# Shaping a nanobody against a PD-(D/E)XK nuclease domain

The target was a PD-(D/E)XK nuclease domain-containing protein. Its binding site combined loops with parts of helices and strands.

Target sequence: MDRPQGNIANSSGTVLEQNVVSTFKAKGFEVVKYSFWEKNKNKYGGELILKNVPFESIYGHKAYTEFLLKSKKYNLEIRIECKWQQSPGSVDEKLPYLYLNCVESMLENHIIIIIDGGGYKEGALKWIKESARTRKYQNSNMKNIQIMNIVEFMTWANNNF

Starting nanobody: QVQLQESGGGLVQAGGSLRLSCAVSGSDYTINPAGWYRQAPGKQREFVASINSEGITNYRDSVKGRFTISRDNAKNTVYLQMNSLKPEDTAVYYCNAQLSRVDRPQLISDYWGQGTQVTVSS

Folding the sequences together gives this model.
């Protein structure tokens, strides 16, 4: 899986993505690249996990999230971002940027951010969770932003699908 | 299917008050965040106020102190009390709510009402 932000692409990020894919395939969802789906929407059914999903960032540049969950059965569209960090690094500073993109730029009102690996600082995790809970900076919209680790995500998926 | 129904709009003199209501059809749904938006002719729809399931509210700066959003969970209804109305508050007011079924409380979908006209004469 290619990542547009120049991450150190390794098996850890792939593990989160593989878990999302496996979870929803088991529930009858079809996995499709967004670019394929966009060009031929009538070829596909109503229960989809779209991969490599574009949005225009707060900078005005093209960016991507890992997934968009679409369901006609449940009348929903949920954007899914995966963040993995096992060791100390600069990814903590990216969480406020990600949050602002969720609020200002992504089209979907329901967004799940899967954060795992154990390397994120407590303050950064606390900040993004509290920001989502209090709808920080959401003066002009009503985003539902959920922060989960992979176990919580799988539990959520199993309880709802 | 589930619908949002706005009521309470109308014509009022500047300085007056109106109370908008947004009721969710059906008892098997729970309101998560809900809010009000408005759109004046020739303008983009703009945020007015919101309230989440914990009661945390947000307001557009130009309405703070004049408008109050509240919710009655027993009636599945969200209210907007609009006081000290000004001609520039004239718009169609839309209810927006994120709803979940009571048996799937973490599966949330977005719904809009049809709008109710508010006209404030000078």
């Amino acid at each position: 899986m290619d990542r547009p932000q120049g991450n150190i692409a390794n098996s850890s990020g792939t593990v989160l993505e593989q878990n999302v894919v496996s979870t929803f395939k088991a529930k009858g969802f079809e996995v499709v690249k967004y670019s394929f789906w966009e060009k031929n929407k009538n070829k596909y059914g109503g229960e989809l996990i779209l991969k490599n999903v574009p949005f225009e960032s707060i900078y005005g540049h093209k960016a991507y999230t890992e997934f968009l969950l679409k369901s006609k059965k449940y009348n929903l569209e949920i954007r899914i971002e995966c963040k993995w960090q096992q060791s100390p690094g600069s990814v903590d500073e990216k969480l406020p940027y990600l949050y602002l993109n969720c609020v200002e730029s992504m089209l979907e009102n329901h967004i799940i951010i899967i954060i795992d690996g154990g390397g994120y600082k407590e303050g950064a995790l606390k900040w993004i969770k509290e920001s989502a809970r209090t709808r920080k900076y959401q003066n002009s919209n009503m985003k539902n932003i959920q922060i989960m680790n992979i176990v919580e995500f799988m539990t959520w998926a199993n309880n709802n699908f | 299917q589930v619908q949002l129904q706005e009521s309470g709009g109308g014509l009022v003199q500047a300085g007056g008050s109106l109370r908008l209501s947004c009721a969710v059809s059906g008892s098997d749904y729970t309101i998560n965040p809900a809010g009000w938006y408005r759109q004046a002719p020739g303008k983009q729809r703009e945020f007015v106020a919101s309230i989440n399931s914990e009661g945390i509210t947000n307001y557009r700066d130009s309405v703070k102190g004049r408008f109050t959003i509240s919710r009655d969970n027993a009636k599945n209804t969200v209210y907007l009390q609009m006081n000290s109305l000004k001609p520039e508050d004239t718009a169609v007011y839309y209810c927006n709510a994120q709803l979940s079924r009571v048996d799937r409380p973490q599966l949330i979908s977005d719904y809009w009402g049809q709008g109710t006209q508010v006209t404030v004469s000078s």

All structures and binding outcomes were computed, and none were measured. Residues are numbered sequentially along each chain, without an antibody numbering scheme.

Initially, the binder's framework and first two complementarity-determining regions (CDR1 and CDR2) met the target between Arg133 and Met142. CDR3 also reached target Met142, along with Asn109, Tyr74 to Leu76, Trp156, Asn160 and Phe161. Each variant was made from the running best and compared with it.

## 1. Pro33Arg

Pro33Arg in CDR1 was predicted to boost binding greatly and gave the new running best. Proline had rested against target Arg135. Arginine kept that contact, reached target Met142 and hydrogen-bonded to the Asn141 backbone. These gains, with new hydrogen bonds elsewhere, apparently outweighed the neighboring positive charges and the loss of a salt bridge to target Arg133.

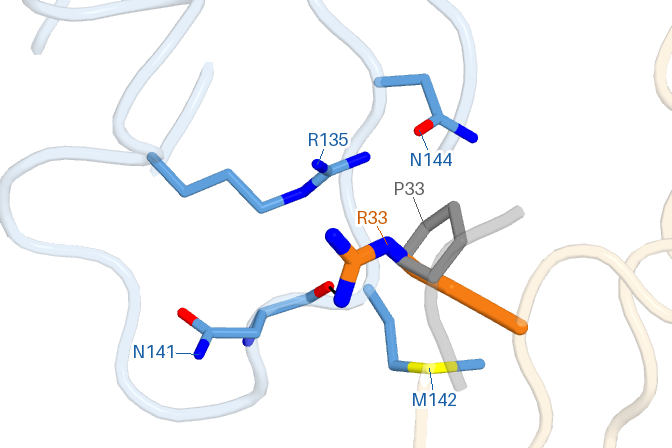
Pro33Arg, with the old side chain gray, the new one orange, and target Arg135, Asn141, Met142 and Asn144 blue. These views use one predicted model apiece and draw its polar contacts as dashes; the discussion ignores those that don't recur across predictions.

## 2. Ser109Thr

Ser109Thr in CDR3 was inferior by the score. Serine had hydrogen-bonded to the backbone of target Tyr74, whereas threonine only lay against Asn75 and Leu76. Losing that bond, and another between binder Gln98 and target Asn144, may explain the decline.

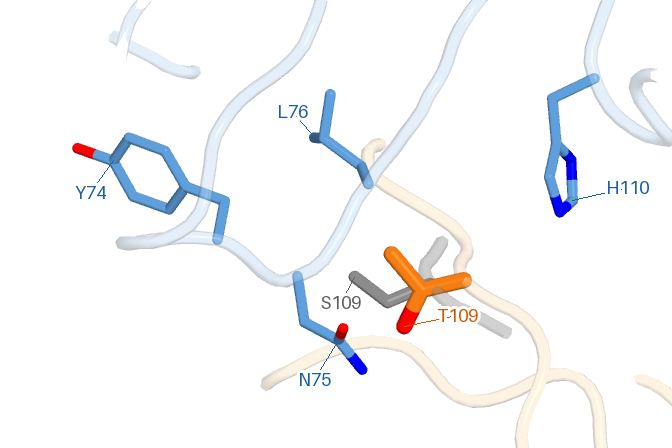
Ser109Thr beside target Tyr74, Asn75, Leu76 and His110.

## 3. Arg33Ala and Ser109Thr

Together, Arg33Ala and Ser109Thr were far superior by the score, and both were carried forward. Each new side chain only grazed the target, while framework Tyr37 bonded to the target's Met142 backbone and binder Phe47 extended onto target Asn141 and Met142. Only alanine distinguished this variant from the previous one. It probably relieved repulsion from target Arg135 and let the framework settle closer.

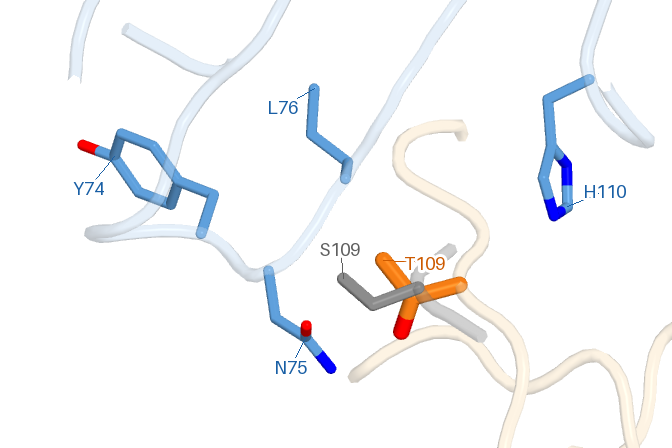
Ser109Thr with target Tyr74, Asn75, Leu76 and His110.

## 4. Ile108Met and Asp110Asn

The CDR3 pair Ile108Met and Asp110Asn was predicted to diminish binding sharply. Both original residues had engaged target His110. Methionine instead met target Asn144, while asparagine touched Asn109 and bonded to the Met142 backbone. Leaving His110, along with reduced packing by binder Phe47, was a plausible cause.

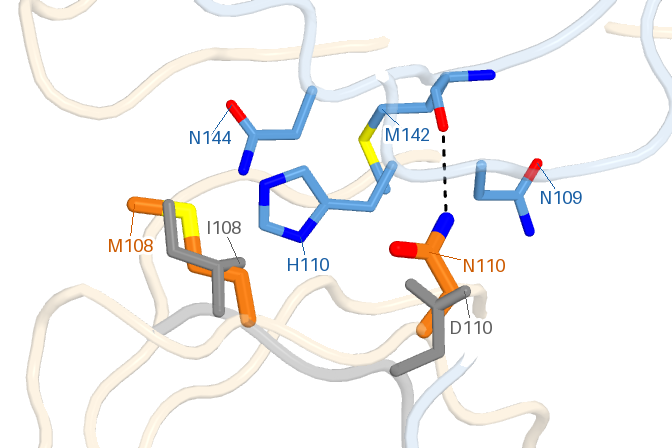
Ile108Met and Asp110Asn among target Asn109, His110, Met142 and Asn144.

## 5. Gly35Val and Asn58Asp

Combining Gly35Val in CDR1 with Asn58Asp in CDR2 proved far inferior by the score. Valine pressed against target Met142, which lost contacts with binder Tyr37 and Phe47, and aspartate largely gave up asparagine's contact with target Gln138. Added bulk may have displaced the framework, although neither substitution was tested alone.

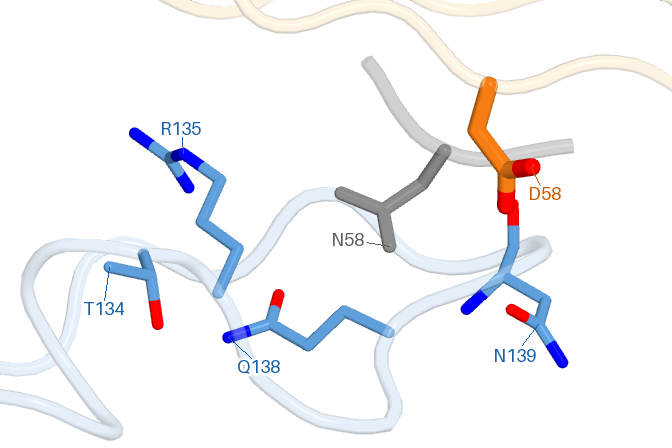
Asn58Asp near target Thr134, Arg135, Gln138 and Asn139.

## 6. Thr109Ile and Asp110Glu

Thr109Ile with Asp110Glu left predicted binding about level, and the running best stood. Binder position 109 remained peripheral. Glutamate kept the negative charge and the hydrogen bond to target Asn109, but several CDR3 contacts with target His110 disappeared. Losing those contacts was therefore not always costly.

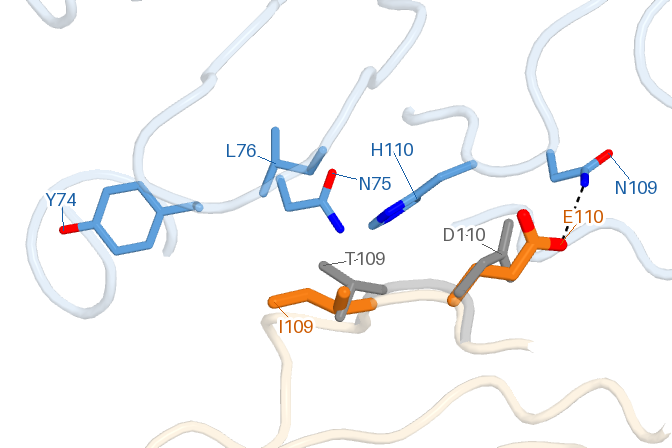
Thr109Ile and Asp110Glu beside target Tyr74, Asn75, Asn109 and His110.

## 7. Ala34Val

By the score, Ala34Val in CDR1 was inferior. Either side chain only brushed target Met142, suggesting an indirect effect. CDR2 gained contacts with target Ser140 and Asn141, while binder Tyr37 lost its hydrogen bond and Phe47 lost part of its packing.

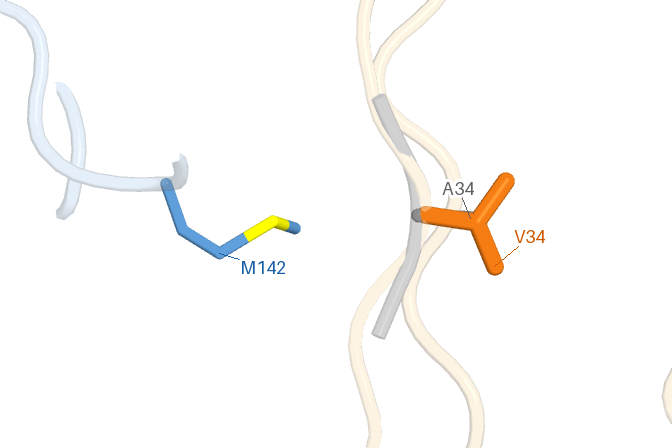
Ala34Val near target Met142, with the old binder superimposed on the new pose.

## 8. Arg104Gly

Arg104Gly in CDR3 was predicted to diminish binding severely. Arginine had lain against target Asn160, but the variant could not be placed reliably, so its contacts were unknown. Glycine removed the side chain and may also have made the loop too flexible.

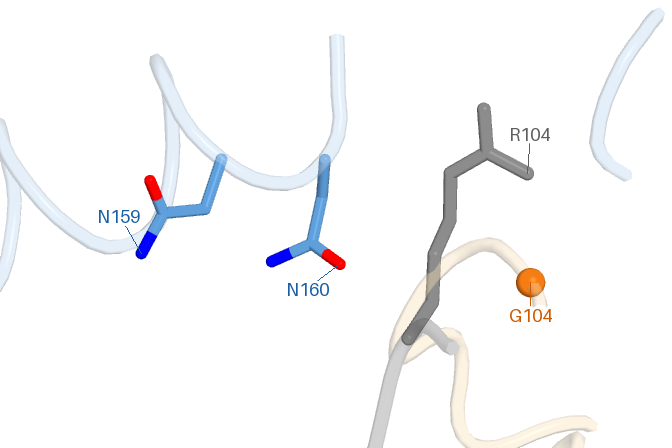
Arg104Gly overlaid on the earlier pose, beside target Asn159 and Asn160.

## 9. Ile56Thr and Gln98Phe

The variant carrying Ile56Thr in CDR2 and Gln98Phe in CDR3 was inferior by the score. Threonine lost isoleucine's contact with target Thr134. Phenylalanine lay along target Met142 to Asn144 but could not reproduce glutamine's hydrogen bonds to Arg135 and the Met142 backbone. Either loss, or the reduced packing of binder Phe47, could have contributed.

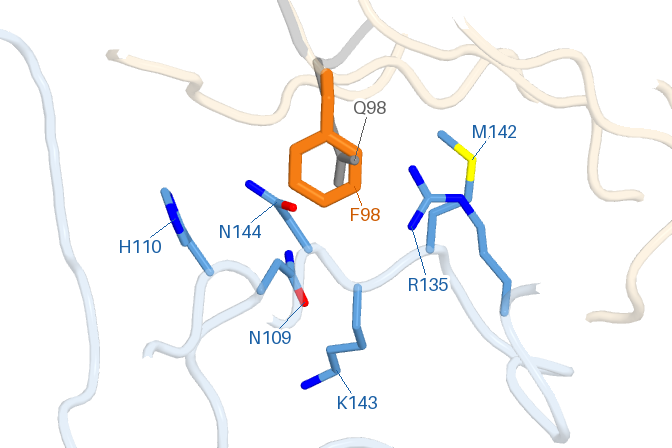
Gln98Phe among target Asn109, His110, Arg135 and Met142 to Asn144.

## 10. Ser50Gly and Glu54Trp

In CDR2, Ser50Gly plus Glu54Trp was predicted to diminish binding. Glycine traded serine's contact with target Met142 for a backbone hydrogen bond to Arg135, which lost its bond to binder Gln98. Tryptophan still touched target Arg133 but, being uncharged, forfeited glutamate's salt bridge, a likely part of the cost.

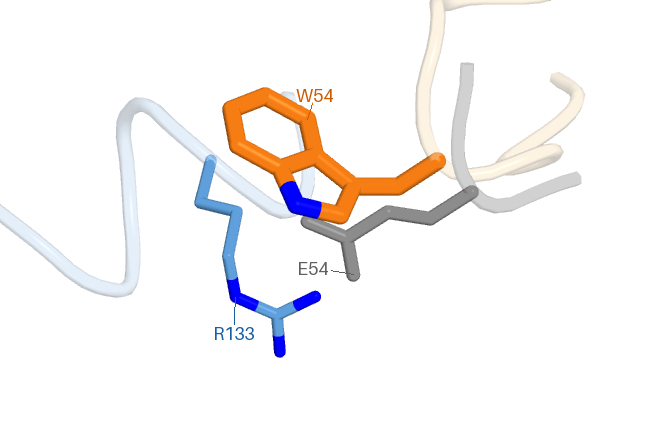
Glu54Trp beside target Arg133.

## 11. Ile56Ala and Tyr59Glu

Ile56Ala and Tyr59Glu, also in CDR2, were together far inferior by the score. Isoleucine had covered target Thr134 and tyrosine had skimmed Asn139, but neither replacement held a consistent contact. Binder Phe47 and Asn58 also lost packing, suggesting a wider loosening.

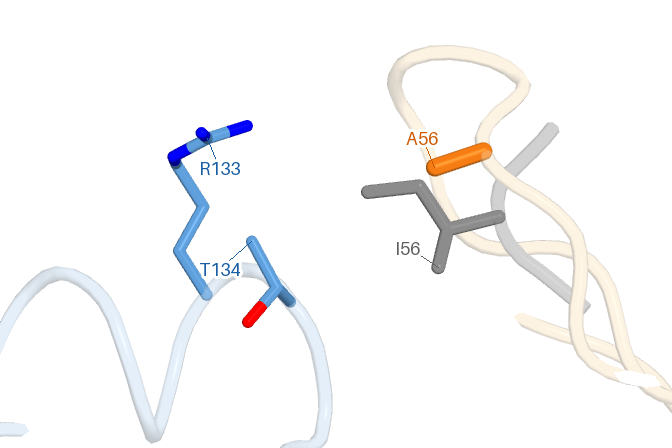
Ile56Ala near target Arg133 and Thr134.

## 12. Gly35Ser and Leu107Phe

Pairing Gly35Ser in CDR1 with Leu107Phe in CDR3 was predicted to diminish binding greatly. No dependable pose emerged. Glycine had sat near target Met142, and leucine had nestled among Tyr74, Leu76, Asn160 and Phe161. Either larger replacement might have caused crowding.

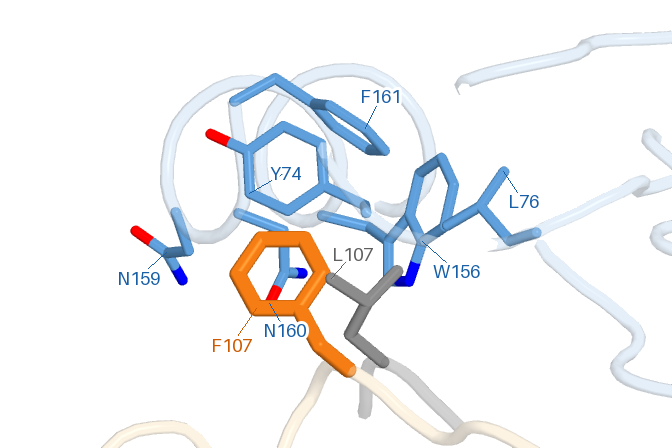
Leu107Phe overlaid on the earlier pose, among target Tyr74, Leu76, Asn160 and Phe161.

## 13. Leu107Gln

Leu107Gln alone was far inferior by the score. The binder's placement was again uncertain. Leucine had occupied a largely hydrophobic pocket, where a polar amide would probably shed water without finding enough hydrogen-bond partners.

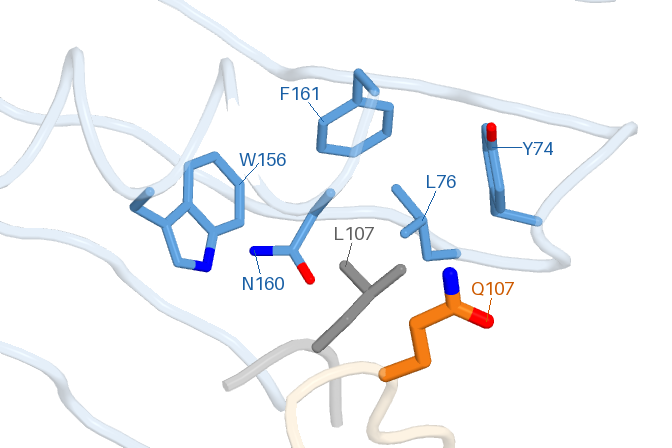
Leu107Gln overlaid on the earlier pose, near target Tyr74, Leu76, Trp156 and Phe161.

## 14. Ala34Val and Asn52Thr

Ala34Val with Asn52Thr was predicted to boost binding, and both entered the running best. Valine still only brushed target Met142. In CDR2, threonine exchanged asparagine's bond to the target's Arg133 backbone for packing against Arg135. Because Ala34Val alone had been inferior, the gain pointed to threonine, at least alongside valine.

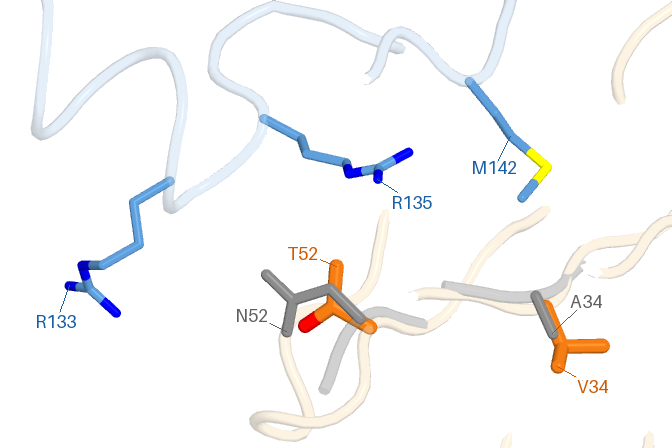
Ala34Val and Asn52Thr with target Arg133, Arg135 and Met142.

## 15. Ala33Leu and Leu107Pro

By the score, Ala33Leu with Leu107Pro was far inferior. The complex could not be modelled with confidence. Proline may have distorted CDR3 and underfilled the pocket at target Leu76, while the new leucine may have crowded target Arg135 and Met142. Their effects were not separated.

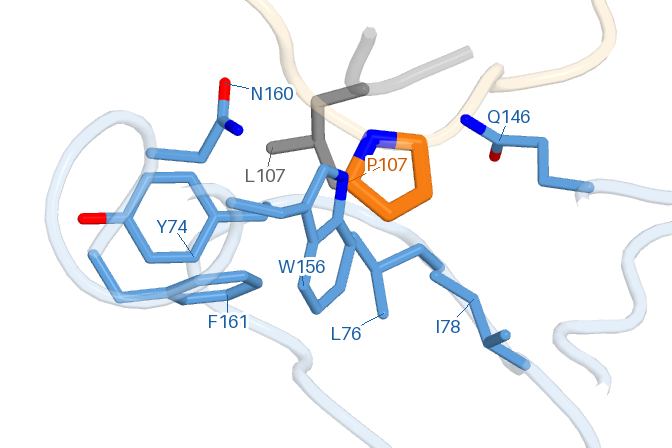
Leu107Pro overlaid on the earlier pose, among target Tyr74, Leu76, Asn160 and Phe161.

## 16. Ile108Val

Predicted binding was essentially unchanged by Ile108Val, which was not retained. Both CDR3 residues touched target His110 and Asn144 and bonded to His110 through their backbone, so isoleucine's extra carbon appeared dispensable.

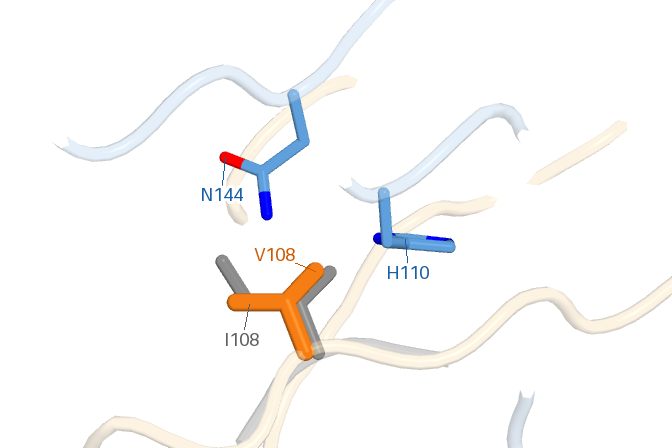
Ile108Val beside target His110 and Asn144.

## 17. Leu107Tyr

Leu107Tyr was predicted to diminish binding steeply. Tyrosine kept leucine's contacts with target Tyr74, Leu76 and Asn160 but missed Phe161, and binder Gln98 and Asp110 lost packing against target His110. The larger, flat ring probably fitted poorly and shifted CDR3.

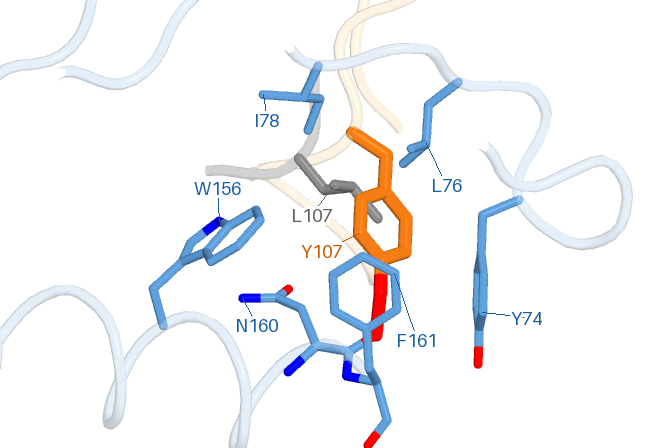
Leu107Tyr among target Tyr74, Leu76, Asn160 and Phe161.

## The final design

Variant 14 was the overall best and was far superior to the start by the score. It carried Pro33Ala, Ala34Val, Asn52Thr and Ser109Thr, and its interface was predicted with confidence.

Final sequence: QVQLQESGGGLVQAGGSLRLSCAVSGSDYTINAVGWYRQAPGKQREFVASITSEGITNYRDSVKGRFTISRDNAKNTVYLQMNSLKPEDTAVYYCNAQLSRVDRPQLITDYWGQGTQVTVSS

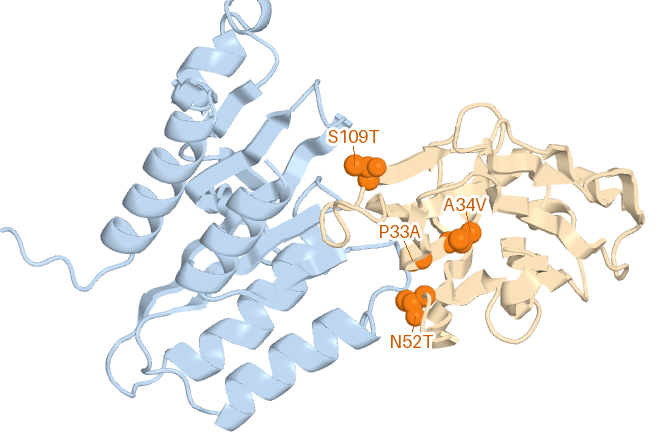
The final complex, with the target pale blue, the binder pale orange and side chains differing from the start as orange spheres.

## What this target wants from a binder

The predictions favored a branched, aliphatic leucine at binder position 107, set among target Tyr74, Leu76, Asn160 and Phe161. Glutamine and tyrosine were each costly, as were paired substitutions involving phenylalanine or proline. Nearby, binder position 104 favored arginine over glycine and 108 accepted isoleucine or valine, while paired substitutions hinted that 110 should remain acidic.

Along the target's Arg133 to Met142 stretch, the favored binder offered a small, neutral residue at 33 and threonine at 52, both facing target Arg135. It also kept a compact Gly35, an acidic Glu54, a hydrophobic Ile56 and a hydrogen-bonding Gln98, though these were tested only in pairs. The aromatic framework residues Tyr37 and Phe47 held the target loop at Met142, and every variant that lost some of Phe47's packing was inferior.

The predictions thus argued against crowding that loop, placing a positive charge beside target Arg135, or replacing binder Leu107.